# A nanobody at the tryptophan loop of a gamma-glutamylcyclotransferase family protein

A tryptophan on a surface loop is the most distinctive residue of this site on a bacterial gamma-glutamylcyclotransferase family protein. Around it lie tyrosines, small polar residues, a histidine and charges of both signs. Every structure here is computed, and every change in binding is a prediction rather than a measurement.

Target sequence: MSVIFMNFKLVLFMAKFERVFVYGSLRKGASNAHRMAKANFLCKAMVAGELYQVSWYPGLVLNGASPVIGEVYEVPRKLMDDLDAYEGSEYRRLRRMVTDSGGAQHEVWIYEFIADAKNLQKNPEWRLDGG

Starting nanobody: QVQLVESGGGSVQAGGSLRLSCAASGYTLGDLDVGWFRQAPGKEREGVAALDGRYGRTYYADSVKGRFTVSLDNAKNTVYLQMNSLKPEDTALYYCAAVKDSGKRVLRPESYKYWGQGTQVTVSA

Folding the sequences together gives this model.
């Protein structure tokens, strides 16, 4: 049986979708939001961590207790490859639980900042960088 | 092959202005990320300003924000860096660079593939 004749659930599994939590330049209204054009917005959410001002973009370190606001998207697998390339070597994606406004938890990918944050300013209220 | 040629450098008093040009052959700059970088003696090369030619987005280092403007003239296939309110610390060799997609690191020199030869900017007190 070819992939075309497989049930709809199996076809979706082979196309493979991921959930991604974004907290910076990829958010709605942010400078690189266009890269999320083929993703499906699911909800706003938060995760515990520490948000740093890296450059014109922020970086999240998950070893922290501050609430970091972001957005959860459902993304096609091909888009994940493009997002990995966009985020680059300063970031590594990890699976974590994030909490939406209703208290429900979602298992998502997060791009954690893994370069040296020692000399960076904390910026817990980073939202949309106008540029 | 992309070939980049900078021009417009020179000497100016503090508070003055200069306009740098980066002319390209081989590819259309409106399809590329184009960045301006500078290197002062004894310092590392640093990103100054950049432009995403496809989407028109511009990026600036904090040290030049509000003073420098990057722009693209598609008809001339040329990117400009307008530098106003120049300070002695802006003295450096200025480079134009290009790449298909710099990703998040649009102001980082290591993200760029094609480089010009540089043009000197000297700002006297």
């Amino acid at each position: 049986m070819s992939v075309i004749f497989m049930n709809f659930k199996l076809v979706l599994f082979m196309a493979k979708f991921e959930r991604v939590f974004v907290y910076g330049s990829l958010r709605k209204g942010a400078s690189n939001a266009h890269r999320m054009a083929k993703a499906n917005f699911l909800c706003k959410a938060m995760v515990a961590g520490e948000l740093y001002q890296v450059s014109w973009y922020p970086g999240l370190v998950l070893n922290g207790a501050s609430p970091v606001i972001g957005e959860v998207y459902e993304v096609p697998r091909k888009l994940m490859d493009d997002l990995d390339a966009y985020e680059g070597s300063e970031y590594r994606r990890l699976r974590r639980m994030v909490t939406d406004s209703g208290g429900a938890q979602h298992e998502v990918w997060i791009y954690e900042f893994i370069a040296d944050a020692k000399n960076l300013q904390k910026n817990p209220e980073w939202r949309l960088d106008g540029g | 092959q992309v070939q980049l040629v900078e021009s417009g450098g020179g000497s100016v008093q503090a508070g003055g202005s200069l306009r740098l040009s980066c002319a390209a052959s081989g590819y259309t700059l409106g399809d590329l990320d184009v960045g301006w970088f500078r290197q002062a003696p004894g310092k590392e090369r640093e990103g100054v300003a950049a432009l995403d030619g496809r989407y028109g987005r511009t990026y600036y280092a904090d040290s030049v924000k509000g003073r420098f403007t990057v722009s693209l003239d598609n008809a001339k296939n040329t990117v400009y860096l307008q530098m106003n309110s120049l300070k002695p610390e802006d003295t450096a060799l200025y480079y134009c660079a290009a790449v298909k997609d710099s990703g998040k690191r649009v102001l980082r020199p290591e993200s760029y593939k094609y480089w010009g030869q540089g043009t000197q900017v000297t700002v006297s007190a």

Residues are numbered sequentially along each chain, not by an antibody scheme. In the binder's CDR2 loop, Tyr55 rests on target His34, Arg57 on target Ser31 and Tyr59 on target Trp56. In CDR3, Asp101 pairs with target Arg35, Lys104 reaches target Glu87 among the tyrosines, Val106 meets Trp56, and Arg105 and Arg108 contact target Glu90. Each design is made from, and compared with, the best so far, called the template.

## The CDR2 and CDR3 faces

The first design has glutamate in place of Tyr55, methionine in place of Tyr59, proline in place of Gly103 and serine in place of Lys104. It is predicted to bind much more weakly, and no reliable complex emerges. In the template, Lys104 forms a salt bridge with target Glu87 and lies against target Tyr57, Tyr86 and Tyr91. Serine has neither the reach nor the charge for this, but both binder tyrosines also go and proline restricts the backbone, so no one swap can be blamed.

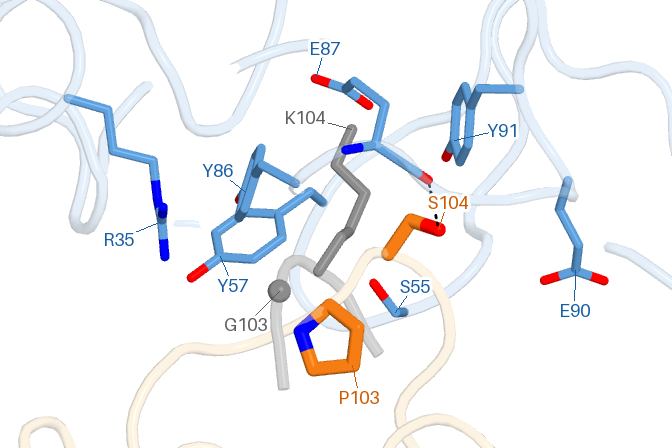
Serine in place of Lys104 and proline in place of Gly103 near target Tyr86, Glu87 and Tyr91, with old side chains gray, new ones orange and target residues blue. The close-ups each come from a single predicted structure, whose polar contacts are dashed; the text counts only contacts that most of the models share.

Next come valine in place of Arg57 and serine in place of Arg108. The predicted effect is strongly positive, and this design becomes the template. Valine keeps the contact with target Ser31 but gives up a hydrogen bond to the backbone of target Asp129. Ser108 makes no lasting contact, where arginine had a hydrogen bond to target Tyr57 and a salt bridge with Glu90. Lost contacts do not explain a gain; perhaps immobilizing and desolvating the arginines costs more than their bonds return.

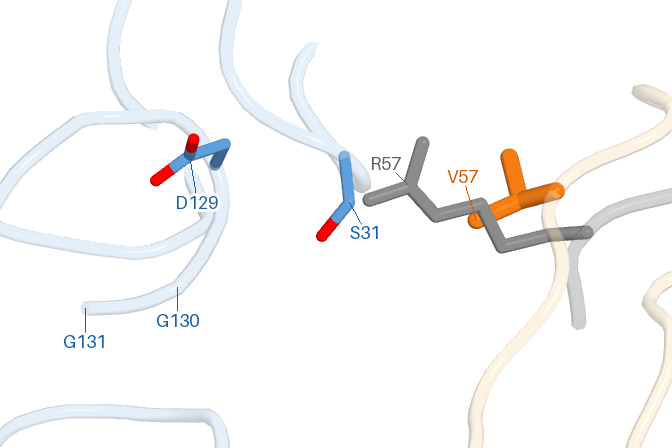
Valine in place of Arg57, with target Ser31 and Asp129.

With alanine in place of Ser102, the nanobody is predicted to bind more tightly, and the swap is kept. Neither side chain at this CDR3 position touches the target consistently, so the contacts offer no explanation. An influence on the loop's own shape is possible.

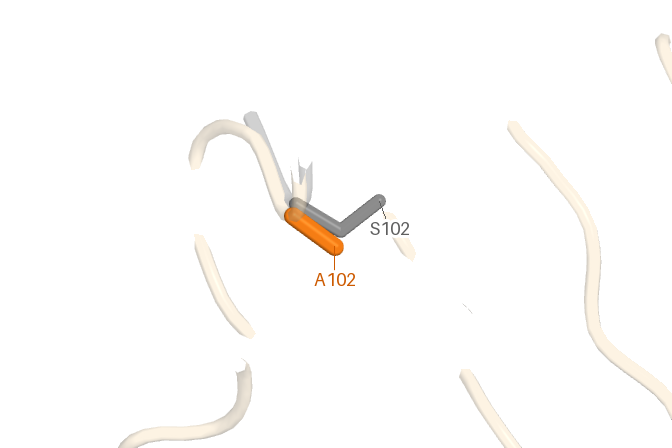
Alanine in place of Ser102, with no target residue near enough to be drawn.

The following design combines serine in place of Gly30, asparagine in place of Asp52, glycine in place of Arg105 and phenylalanine in place of Leu107. The predicted effect is positive, and all four swaps enter the template. Phe107 lies against target Trp56, which leucine only grazed. Ser30 in CDR1 stays clear of the target, Asn52 loses a faint touch on target His34, and Gly105 gives up contact with target Glu90. Binder Lys104 also gains a hydrogen bond to target Tyr91 and loses its backbone bond to Trp56. The new aromatic contact is a plausible contributor, though it is not isolated here.

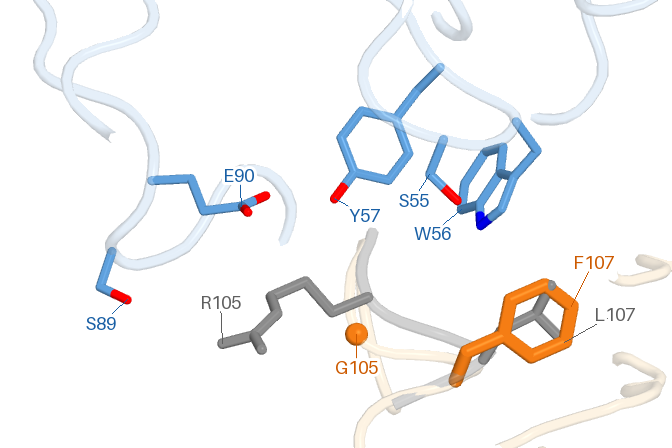
Glycine in place of Arg105 and phenylalanine in place of Leu107, with target Trp56, Ser89 and Glu90.

## Around target Arg35

Arginine in place of Tyr55, arginine in place of Tyr59, alanine in place of Asp101 and isoleucine in place of Gly103 come together. The predicted effect is strongly negative, with no dependable binding arrangement. The template's Tyr59, which by now hydrogen bonds to target Asn32 as well as touching Trp56, is gone, as are the ring on target His34 and the salt bridge to Arg35. Isoleucine also adds bulk where glycine skims the target. Any of these could matter.

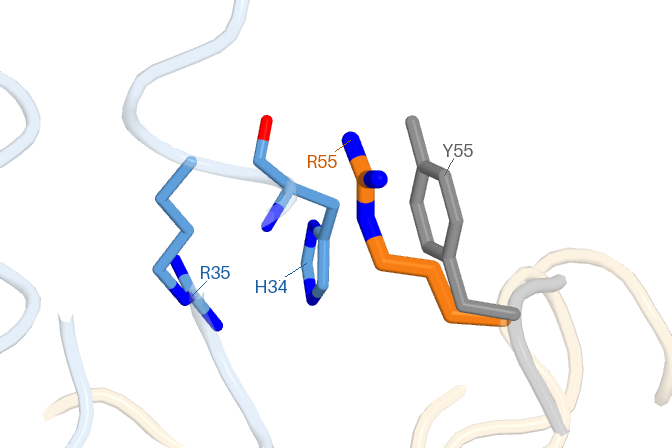
Arginine in place of Tyr55, laid onto the template's pose beside target His34 and Arg35.

Tyrosine in place of Asp101, on its own, gives a design predicted to bind far more weakly. The aspartate's carboxylate pairs with the positive side chain of target Arg35, whereas the variant cannot be placed on the target with any certainty. This single swap suggests that the salt bridge is an anchor, although the bulk of tyrosine may add to the damage.

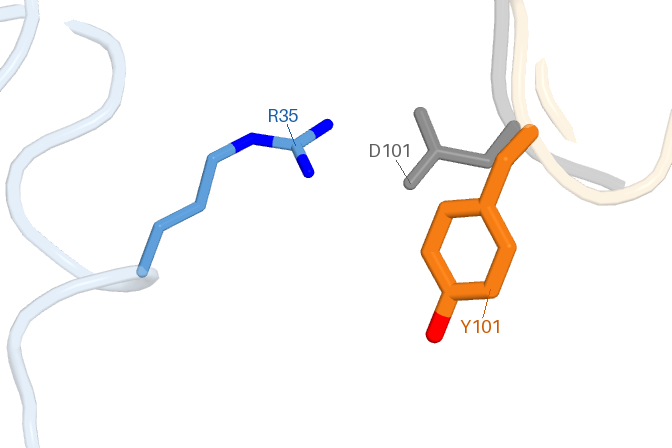
Tyrosine in place of Asp101, laid onto the template's pose beside target Arg35.

Another design carries valine in place of Tyr55, arginine in place of Asp101, tryptophan in place of Lys104 and aspartate in place of Val106. It is predicted to bind much more weakly. There is no trustworthy structure to read, but the old contacts suggest reasons. Arg101 would face a like charge in target Arg35, tryptophan cannot form a salt bridge with target Glu87, and Asp106 would press a charge against target Trp56.

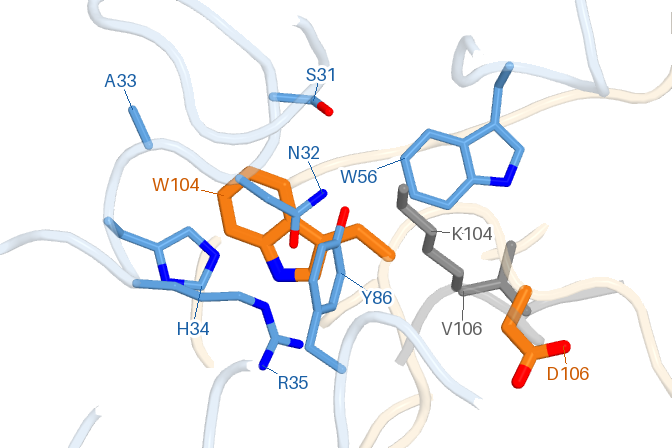
Tryptophan in place of Lys104 and aspartate in place of Val106, laid onto the template's pose near target Arg35, Trp56 and Tyr86.

## Around target Trp56

For glutamate in place of Phe107, the predicted effect is negative. Glutamate finds a hydrogen bond to target Ser55 but abandons the contact with Trp56. A surface hydrogen bond competes with water, and this one seems to be worth less than covering the indole ring.

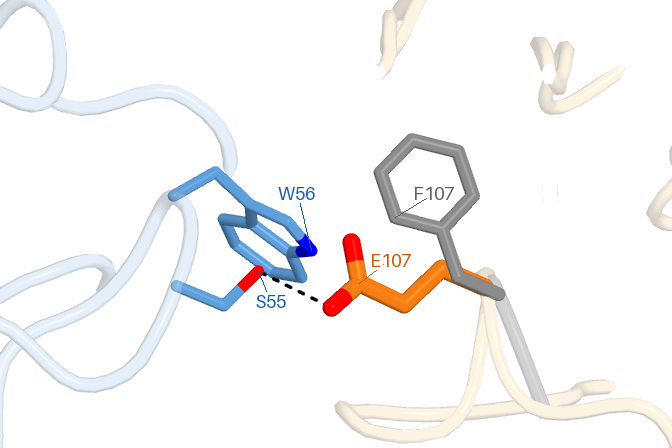
Glutamate in place of Phe107, with target Ser55 and Trp56.

One position earlier, glutamate in place of Val106 has a large negative predicted effect. Both side chains sit against target Trp56, so contact alone does not separate them. The likely difference is chemical: valine offers the ring a compact hydrocarbon surface, while glutamate brings a charge that prefers water.

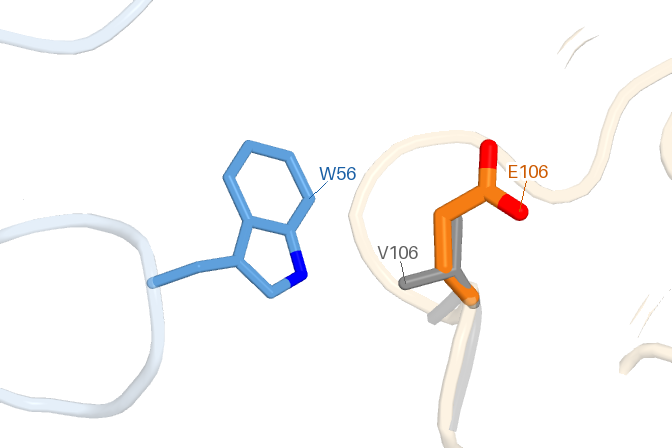
Glutamate in place of Val106, with target Trp56.

A design with threonine in place of Asp101 and proline in place of Val106 is predicted to bind far more weakly. Its position on the target is uncertain. Neutral threonine cannot keep the salt bridge to target Arg35, and proline may distort the stretch of loop that meets target Trp56. Their shares cannot be separated.

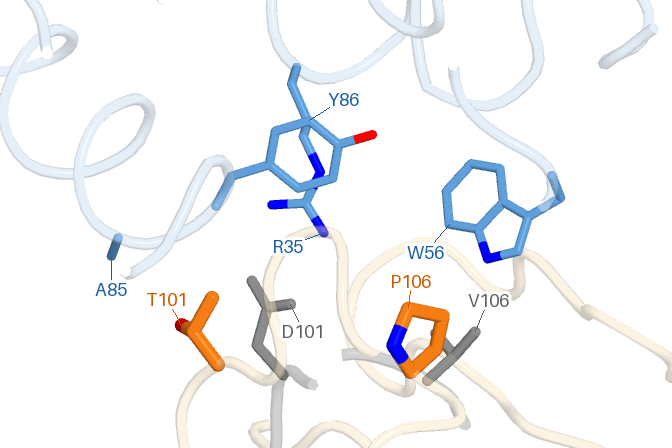
Threonine in place of Asp101 and proline in place of Val106, with target Arg35, Trp56 and Tyr86.

Arginine in place of Val57 is paired with arginine in place of Phe107. The predicted effect is strongly negative, and no convincing complex forms. The swaps replace nonpolar groups on target Ser31 and Trp56 with long, charged ones. Since the starting nanobody docks with Arg57 present, position 107 is the likelier reason docking fails, although both may contribute.

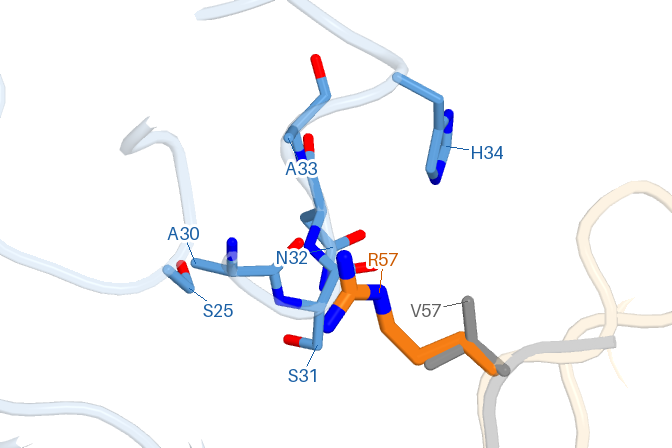
Arginine in place of Val57, laid onto the template's pose near target Ser31, Asn32 and His34.

## Target His34, Asn32 and the neighboring indole

With phenylalanine in place of Tyr55 and threonine in place of Val106, the nanobody is predicted to bind more weakly. Phe55 still rests on target His34. Thr106 stays against target Trp56 and adds a hydrogen bond to it, while binder Lys104 loses contact with that residue. The cost could lie in removing a hydroxyl at 55, adding one at 106, or both.

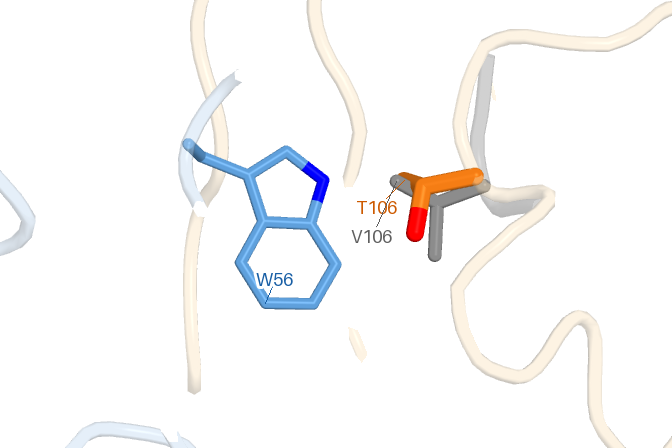
Threonine in place of Val106, with target Trp56.

The same positions then take proline in place of Tyr55 and leucine in place of Val106. The predicted effect is negative. Proline still meets target His34 and leucine still meets Trp56, so the contacts leave the loss unexplained. Shape may count here as well as nonpolar character.

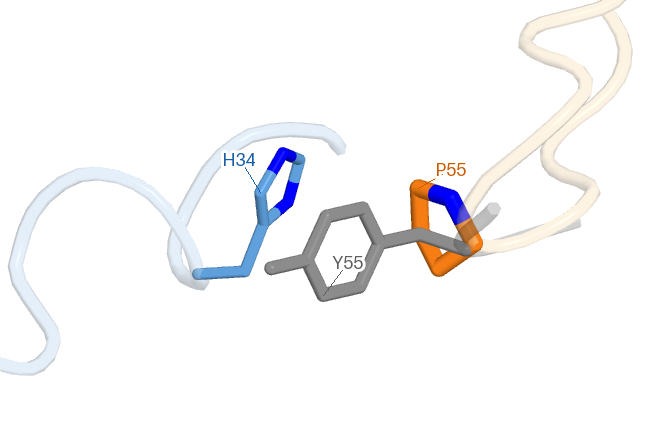
Proline in place of Tyr55, with target His34.

Glutamate in place of Tyr59 yields a nanobody predicted to bind much more weakly. It still touches target Trp56, but the hydrogen bond to target Asn32 disappears, as does the contact of binder Lys104 with Trp56. Tyrosine probably suits this spot because it supplies both a broad ring and a hydrogen bonding group.

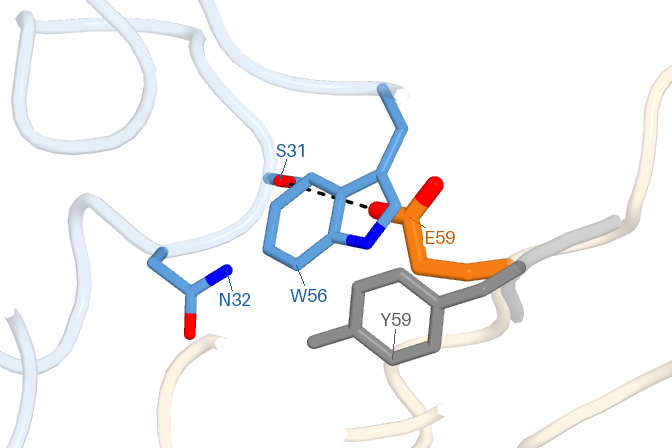
Glutamate in place of Tyr59, with target Ser31, Asn32 and Trp56.

For aspartate in place of Tyr55, the predicted effect is large and negative. Tyrosine lies against target His34, whereas the short aspartate hardly reaches it. Lost packing is a reasonable explanation, perhaps compounded by the charge, and it fits the milder losses in the phenylalanine and proline designs.

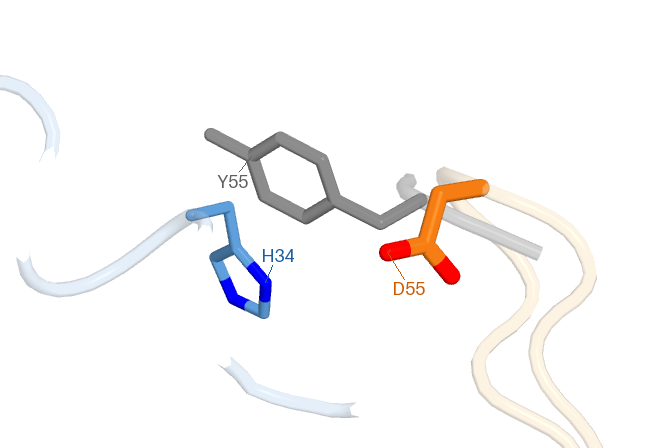
Aspartate in place of Tyr55, with target His34.

A broader design has arginine in place of Tyr55, histidine in place of Tyr59, isoleucine in place of Val106 and leucine in place of Phe107. It is predicted to bind far more weakly. Arg55 still touches target His34 and the other three still touch Trp56. However, the hydrogen bond to target Asn32 is lost, binder Val57 leaves target Ser31, and binder Lys104 leaves Trp56. Keeping the same partners apparently does not ensure the same fit.

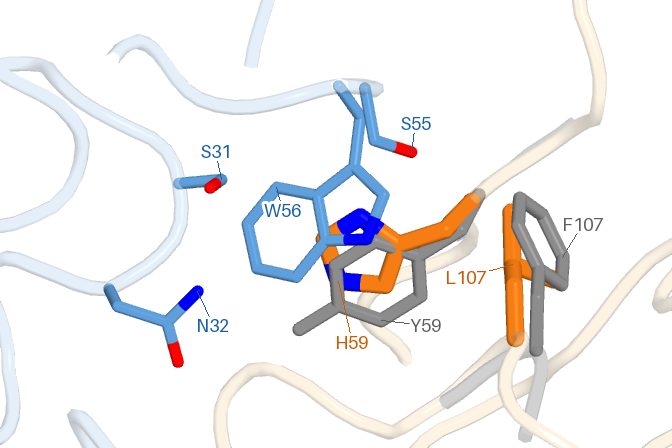
Histidine in place of Tyr59 and leucine in place of Phe107, with target Asn32, Ser55 and Trp56.

## Between target Arg35 and Tyr86

Glycine in place of Asp101 comes with aspartate in place of Gly103. The predicted effect is strongly negative, and the complex has no well-defined arrangement. The acid moves from its salt bridge with target Arg35 to a position where glycine just brushes target Arg35, Trp56 and Tyr86. Net charge is unchanged, which suggests that the carboxylate's location matters, that position 103 needs glycine, or both.

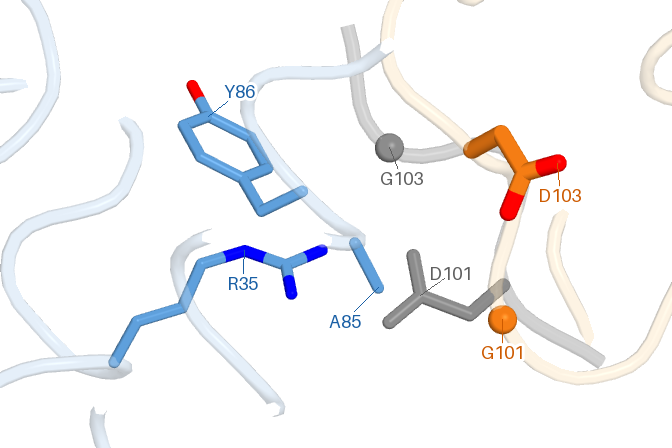
Aspartate in place of Gly103 and glycine in place of Asp101, laid onto the template's pose near target Arg35, Ala85 and Tyr86.

## The whole interface

The best design is the template carrying Ser30, Asn52, Val57, Ala102, Gly105, Phe107 and Ser108. It is predicted to bind much more tightly than the starting nanobody, and its interface is modelled with confidence.

Final sequence: QVQLVESGGGSVQAGGSLRLSCAASGYTLSDLDVGWFRQAPGKEREGVAALNGRYGVTYYADSVKGRFTVSLDNAKNTVYLQMNSLKPEDTALYYCAAVKDAGKGVFSPESYKYWGQGTQVTVSA

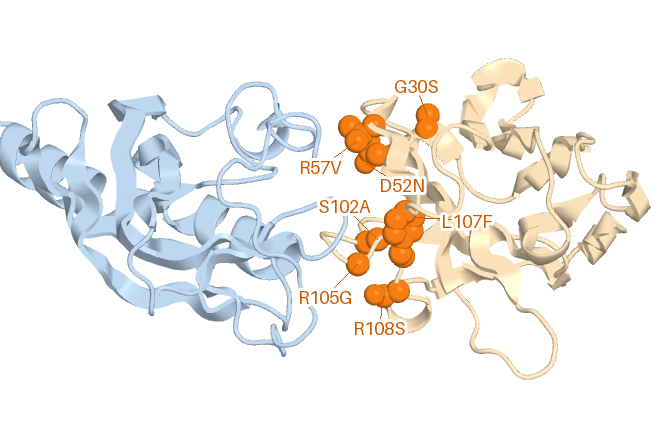
The final complex, with the target pale blue, the binder pale orange and side chains that differ from the start as orange spheres.

The predictions favor a binder that surrounds target Trp56 with aromatic and compact nonpolar side chains: tyrosine at 59, which also bonds to target Asn32, valine at 106 and phenylalanine at 107. They favor tyrosine at 55 against target His34 and aspartate at 101 opposite target Arg35; every design lacking that aspartate fails to dock reliably. Lysine at 104 appears well suited to target Glu87 and the nearby tyrosines, and glycine at 103 is worth keeping, although neither is changed alone. At 57 and 108, valine and serine together are preferred to a pair of arginines.

The predictions argue against acidic side chains at binder positions 55, 59, 106 and 107, against removing or relocating the charge at 101, and against trading packing on target Trp56 for a surface hydrogen bond.